Fitting a nanobody to a STAS domain

How does a binder grip a surface where nonpolar and polar side chains alternate along a helix, beside a strand that offers backbone hydrogen bonds? It must cover the nonpolar groups without stranding the polar ones. Here the binder is a nanobody, and the target is a STAS domain-containing protein from Tenacibaculum.

Target sequence: MALQITEKNGVFYLHGKINTSTVIPFTTHFEYMITQNKKVTINIDHVIEIDRDGLKAMKKLTYIASENHKVFLIIGYGCKDIYDDFNSSQVA

Starting nanobody: EVQLVESGGGLVQPGRSLTLSCAASGSISSTDLMGWYRQAPGKQRELVAAIRAGVTDYADSVKGRFTISRDNAKNSIYLQMNSLRPEDTALYYCARFDISSLSVAYWGQGTQVTVSS

The two are predicted to dock like this:
């Protein structure tokens, strides 16, 4: 259960899982990146799992950025579990 | 190569405080992602606190009671544990993460904390 992070042109590309076992180091890392940058963008194209703890962490990071007059932006189309839930909701 | 050595564990009564220290023998930087894990008897090892530079995060079970900190001059991180409870009894490990994988690259040997009447 690993999460890989690479950076290209100011975008952090995530590969793997954002779940209970990765969420504390994930949040600590990206909260730090928010202190260092006006905008932090993560690409989730290759994220294969985001559980409830992962979603809570992404909401927390967005809130922290906004409170500090910065931007935490999530882009990409990669988490099948979340995408399947989103598509089901839109179809219904 | 980094070696991590924990100290400060012991037997304490519930409600008391204890400070754990983790000294590194290799180079660590203020931007290294570091943390404290604990393992209670019969339980899996769990991360309780993490720090990178001045940014910290905590497990819900210890938030408000434990504080992680760093002293760059002493090449050390600390865990201040207040309002200790019997369920905090565990072997506590210092850890340094690999940023690219967010997994532990180096473990300490552990220091025992026992909270008992």
């Amino acid at each position: 259960m690993a999460l890989q992070i690479t950076e290209k042109n100011g975008v952090f590309y995530l590969h793997g899982k954002i779940n209970t076992s990765t969420v504390i180091p994930f949040t600590t890392h990206f909260e730090y990146m928010i202190t260092q940058n006006k905008k932090v963008t993560i690409n989730i194209d290759h994220v294969i799992e985001i559980d409830r703890d992962g979603l809570k962490a992404m909401k927390k990071l967005t809130y922290i950025a906004s409170e500090n007059h910065k931007v935490f932006l999530i882009i990409g189309y990669g988490c099948k579990d979340i995408y399947d839930d989103f598509n089901s909701s839109q179809v219904a | 190569e980094v070696q991590l050595v924990e100290s400060g564990g012991g037997l304490v009564q519930p409600g008391r405080s204890l400070t754990l220290s983790c000294a590194a023998s290799g180079s660590i930087s203020s931007t290294d992602l570091m943390g404290w894990y604990r393992q209670a008897p019969g339980k899996q090892r769990e991360l309780v606190a993490a720090i990178r530079a001045g940014v910290t995060d905590y497990a819900d079970s210890v938030k408000g009671r434990f504080t992680i900190s760093r002293d760059n001059a002493k090449n050390s991180i600390y865990l201040q544990m207040n309002s200790l409870r019997p369920e905090d009894t565990a072997l506590y490990y210092c850890a340094r993460f690999d940023i690219s994988s967010l997994s532990v690259a180096y473990w300490g040997q552990g220091t025992q904390v026992t909270v008992s009447s």

All structures and outcomes here are model predictions, and experiments might show otherwise. Residues are numbered sequentially along each chain, not by an antibody scheme.

At the start, the nanobody's three CDR loops and framework residue L47 meet the target's helical stretch from I24 to Y32, while CDR3 also reaches the target's strand at L3 and I5. Each trial makes a substitution in the baseline, the best design so far.

Problem: What does D57->W, a large aromatic in place of an acid, do in the binder's CDR2?

Solution: The modelled interface deteriorates. D57 forms a salt bridge with target K60, which tryptophan cannot make. The variant cannot be placed reliably on the target, so blaming the ring's bulk is only an inference.

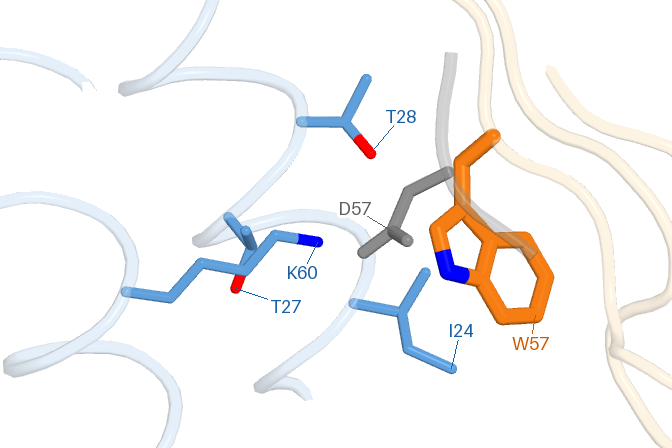
D57->W, with the old side chain gray, the new one orange, and target I24, T27, T28 and K60 blue. Each close-up shows one of several predicted models, with close polar atoms joined by dashes; the text counts only contacts that most of the models share.

Problem: Next door in CDR2, what follows when Y58->A removes an aromatic ring?

Solution: The modelled interface stays about the same. Tyrosine and alanine both merely graze target I24, so the ring seems to contribute little there. The baseline keeps Y58.

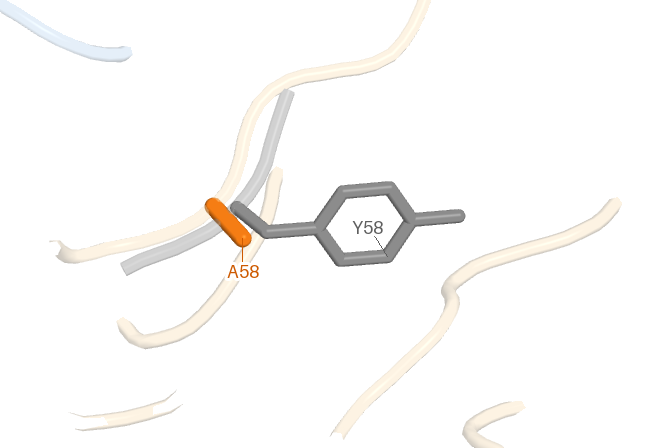
Y58->A, with no target residue near enough to be drawn.

Problem: How does CDR2 respond to R52->V, which trades a long cation for a short hydrophobe?

Solution: There is little net change, and R52 stays. Arginine hydrogen-bonds to target H29 and rests against target Y32. Valine loses the bond but touches target T28 and Y32, while binder I99 gains contact with H29. The new packing may offset the loss.

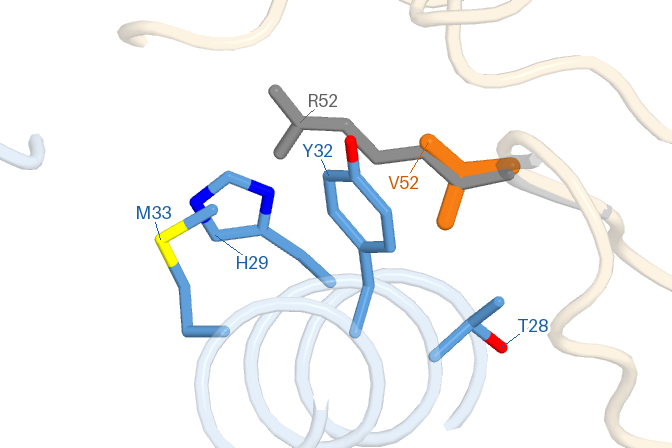
R52->V beside target T28, H29, Y32 and M33.

Problem: What if the CDR2 acid becomes small and neutral, through D57->S?

Solution: The modelled interface improves, and this design becomes the baseline. The salt bridge to target K60 gives way to a hydrogen bond with target T28. Plausibly a neutral group costs less to draw out of water beside the helix, and a salt bridge does not always repay the cost of desolvating a charge.

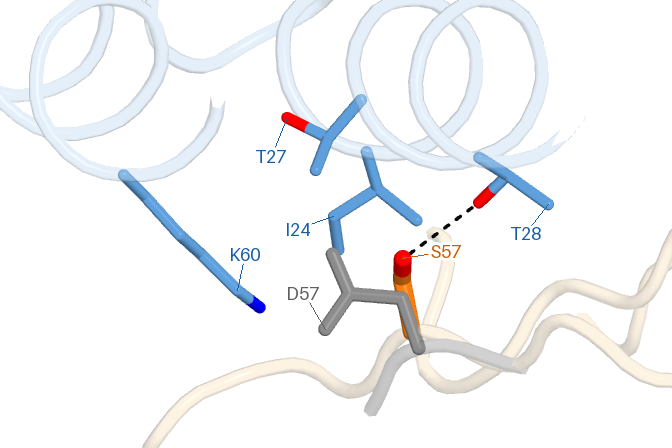
D57->S beside target I24, T27, T28 and K60.

Problem: In CDR3, F97->K swaps an aromatic ring for a flexible cation. What happens?

Solution: The modelled interface deteriorates sharply, so F97 is kept. Phenylalanine lies against target P25, a favorable pairing of aromatic face and proline ring. With lysine, no dependable binding arrangement emerges. A charge probably suits this nonpolar spot poorly.

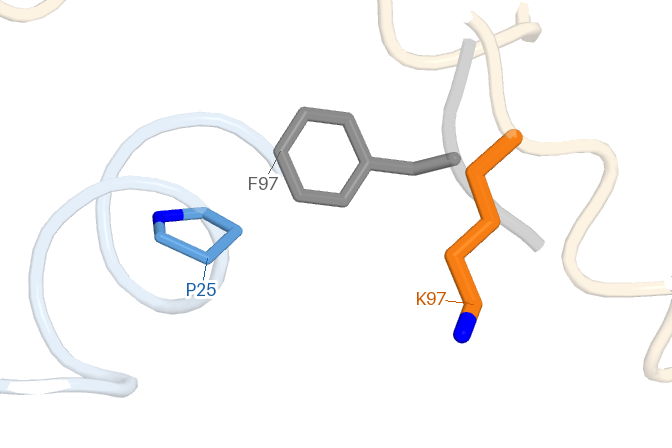
F97->K near target P25, with the variant laid onto the earlier design's pose.

Problem: What comes of trimming a carbon from CDR3 with I99->V?

Solution: The modelled interface holds steady. Both side chains only brush target I5 and H29, so the extra carbon appears to do little.

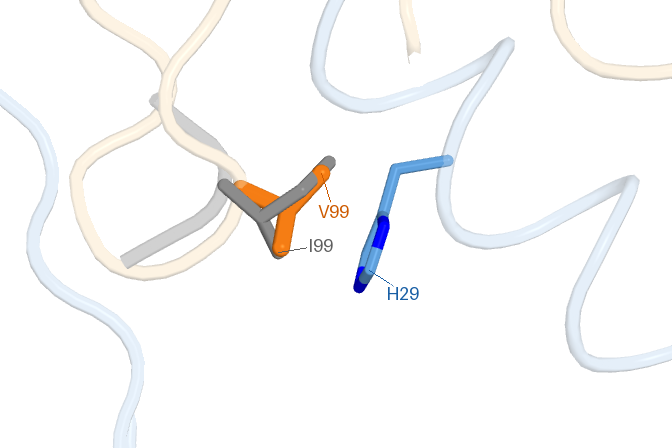
I99->V beside target H29.

Problem: And if I99->T puts a hydroxyl at that position?

Solution: Again the modelled interface is essentially unchanged. Threonine keeps isoleucine's faint contact with target I5 and H29, and its hydroxyl gains no hydrogen bond to the target.

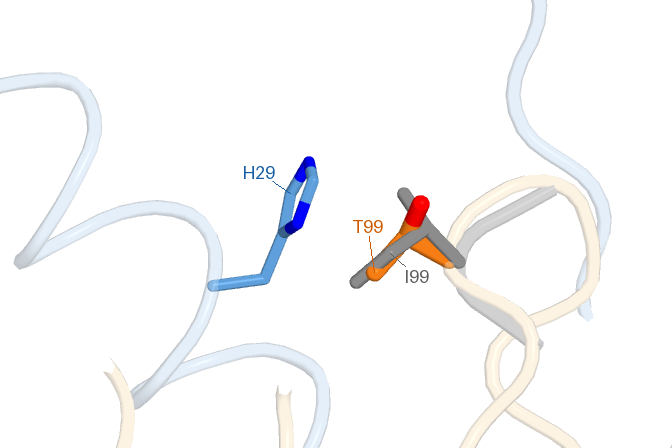
I99->T beside target H29.

Problem: What about a polar ring there, with I99->H?

Solution: The result is level with the baseline, which retains I99. Histidine also just skims target I5 and H29. Such indifference to size and polarity suggests a position on the rim of the interface.

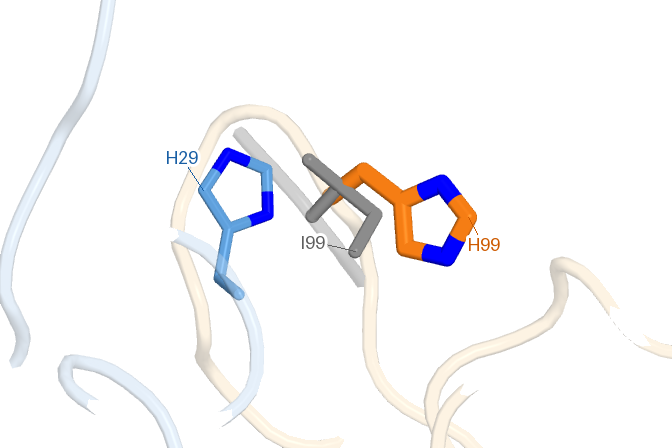
I99->H beside target H29.

Problem: A53->G takes a methyl group out of CDR2. How does the design fare?

Solution: The modelled interface improves, and G53 joins S57 in the baseline. Alanine sits against target Y32, whereas glycine hardly reaches it, so the contacts do not explain the gain. Glycine's backbone freedom may let the loop settle more comfortably.

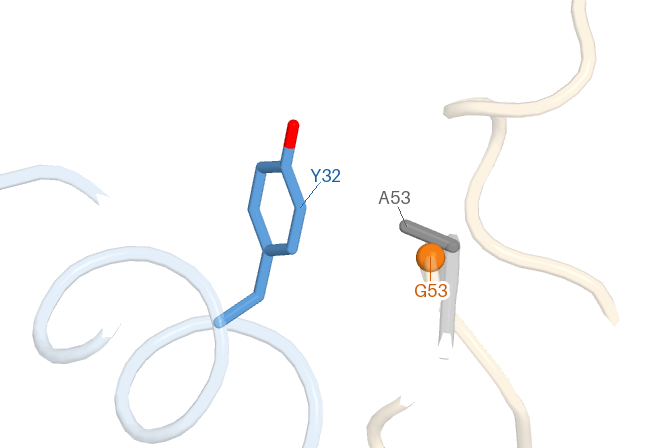
A53->G beside target Y32.

Problem: At the start of CDR2, what is the effect of turning a methyl into a ring with A50->H?

Solution: The modelled interface deteriorates greatly, and A50 stays. Alanine fits against target T28, while the histidine variant has no trustworthy placement. A likely reading is that there is too little room here for a ring.

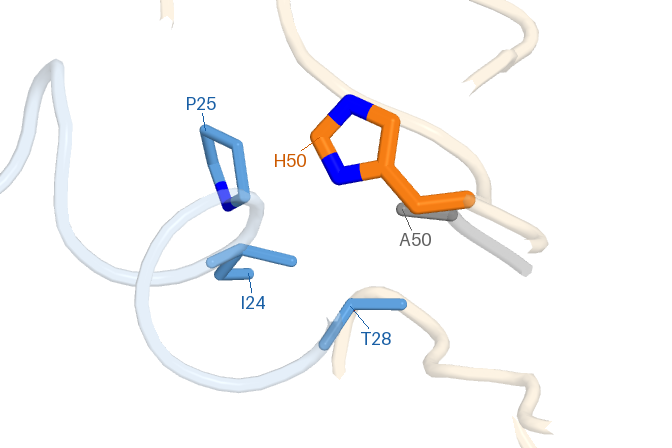
A50->H beside target I24, P25 and T28.

Problem: What does the nonpolar substitution R52->L do in CDR2?

Solution: It makes the modelled interface deteriorate, and it is dropped. Leucine touches target H29 and Y32 but lacks arginine's hydrogen bond to H29. Binder T31 also loses contact with target Y32, and binder L102 with target H29. Valine gave up the same bond without harm on an earlier baseline, so the cost may lie in losing both the bond and surrounding packing.

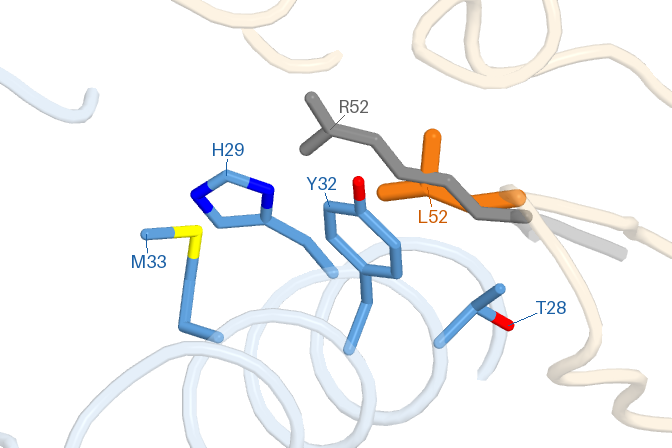
R52->L beside target T28, H29, Y32 and M33.

Problem: Suppose S57->I replaces the CDR2 hydroxyl with a branched hydrocarbon. What then?

Solution: The modelled interface is about as good as before, and S57 remains. Isoleucine exchanges the hydrogen bond to target T28 for packing against target I24, T27 and T28, while binder I99 loses its contact with target H29. Serine's bond therefore looks replaceable by nonpolar contact.

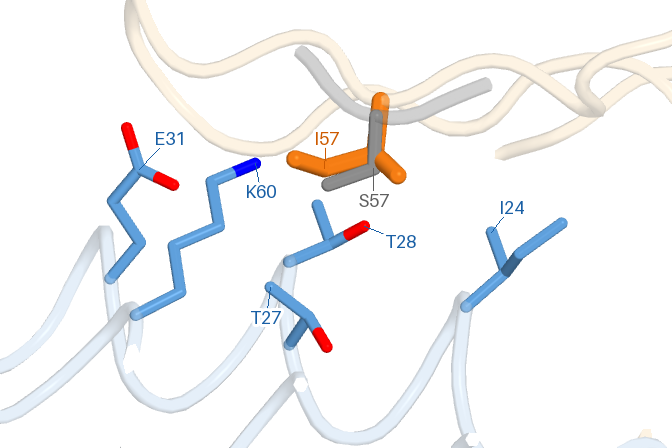
S57->I beside target I24, T27, T28, E31 and K60.

Problem: In CDR1, what results when T31->S removes a methyl but keeps the hydroxyl?

Solution: No real difference appears, and the baseline keeps T31. Either residue lies against target Y32, so the methyl seems dispensable for that contact.

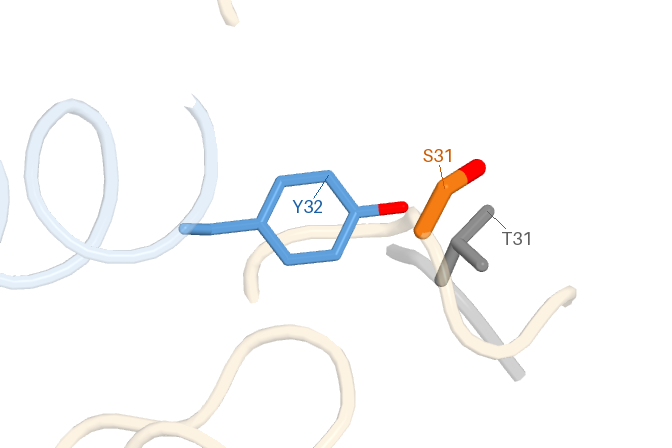
T31->S beside target Y32.

Problem: How does CDR3 take an amide side chain, through S100->N?

Solution: The modelled interface neither improves nor deteriorates appreciably. Binder residue 100 hydrogen-bonds to target I5 from backbone to backbone, and asparagine supplies the same main-chain atoms as serine.

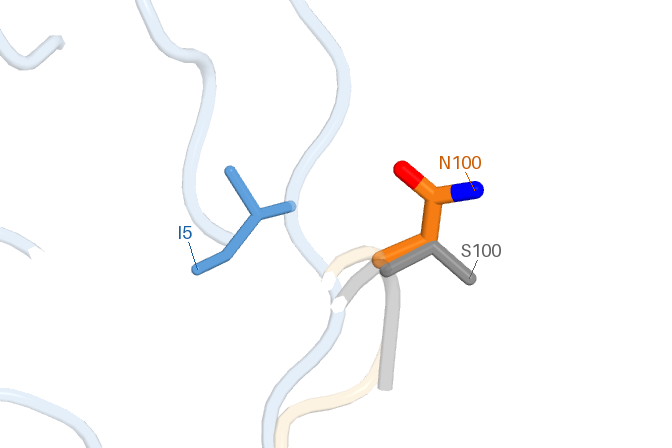
S100->N beside target I5.

Problem: What happens with the much larger substitution S100->Y?

Solution: This too leaves the modelled interface about where it was, and S100 stays. The backbone bond to target I5 persists with tyrosine, suggesting that the position of the main chain matters more than the side chain it carries.

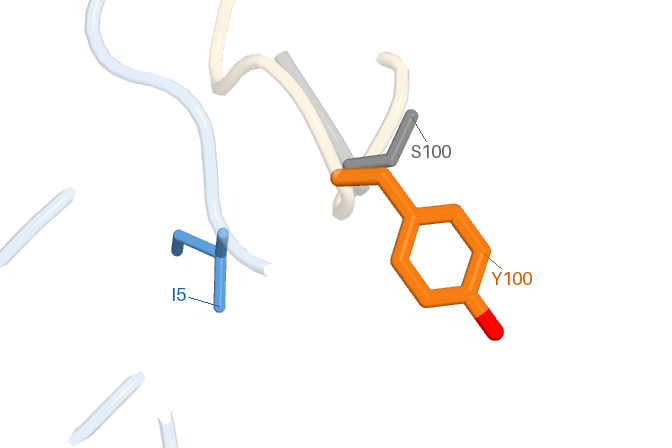
S100->Y beside target I5.

Problem: One step along CDR3, what does the longer, less polar side chain of S101->M bring?

Solution: The modelled interface is comparable, so S101 is retained. Serine scarcely meets target L3 and Q4. Methionine packs against target M1 and Q4, while binder L102 loses contact with target H29. Contact with a chain end, which is often mobile, may be worth little.

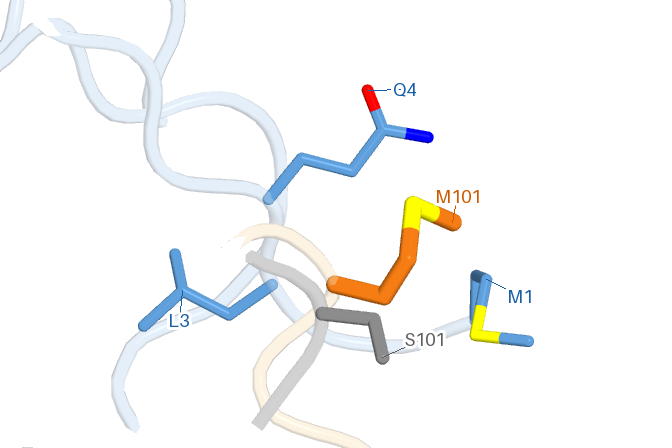
S101->M beside target M1, L3 and Q4.

Problem: R52->K exchanges one cation for another in CDR2. What is the outcome?

Solution: The modelled interface improves, and K52 enters the baseline. Lysine keeps the hydrogen bond to target H29 and the contact with target Y32, and adds packing against H29, although binder L102 loses its own contact with that histidine. Of the residues tried at position 52, only lysine both bonds to and packs against H29, which may explain its advantage.

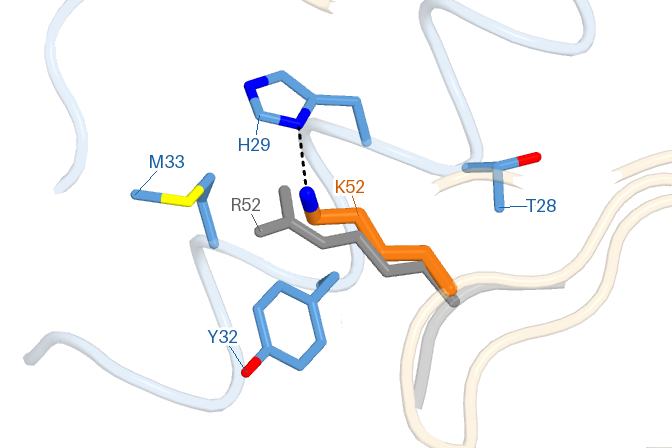
R52->K beside target T28, H29, Y32 and M33.

The best design overall carries R52->K + A53->G + D57->S. Its modelled interface improves greatly on that of the starting nanobody, and is predicted with moderate confidence.

Final nanobody: EVQLVESGGGLVQPGRSLTLSCAASGSISSTDLMGWYRQAPGKQRELVAAIKGGVTSYADSVKGRFTISRDNAKNSIYLQMNSLRPEDTALYYCARFDISSLSVAYWGQGTQVTVSS

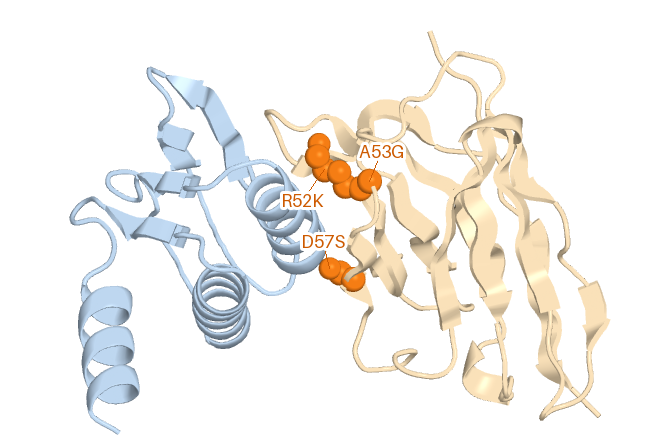
The whole final complex, with the target pale blue, the binder pale orange, and the side chains that differ from the start as orange spheres.

What, then, does this target want from a binder? Around target I24, P25 and T28, the predictions favor a nonpolar surface, with aromatic binder F97 against the proline and small binder A50 against the threonine. Binder L33, L47 and V55 also cover the helix, and L102 spans helix and strand, though no trial tests these residues.

Near target H29 and Y32, the predictions favor lysine at binder position 52, combining a hydrogen bond with packing, and glycine at 53. At binder position 57 they favor an uncharged side chain of modest size, either serine bonding to target T28 or isoleucine packing beside it. The target's strand is held at I5 through the backbone of binder residue 100, whose side chain can vary. The substitutions tried at binder positions 31, 58, 99 and 101 likewise make little difference.

The choices to avoid in the binder, by these predictions, are above all lysine at 97 and histidine at 50, followed by tryptophan at 57 and leucine at 52. More contact is not reliably better here, and the predicted gains all come from smaller side chains in CDR2.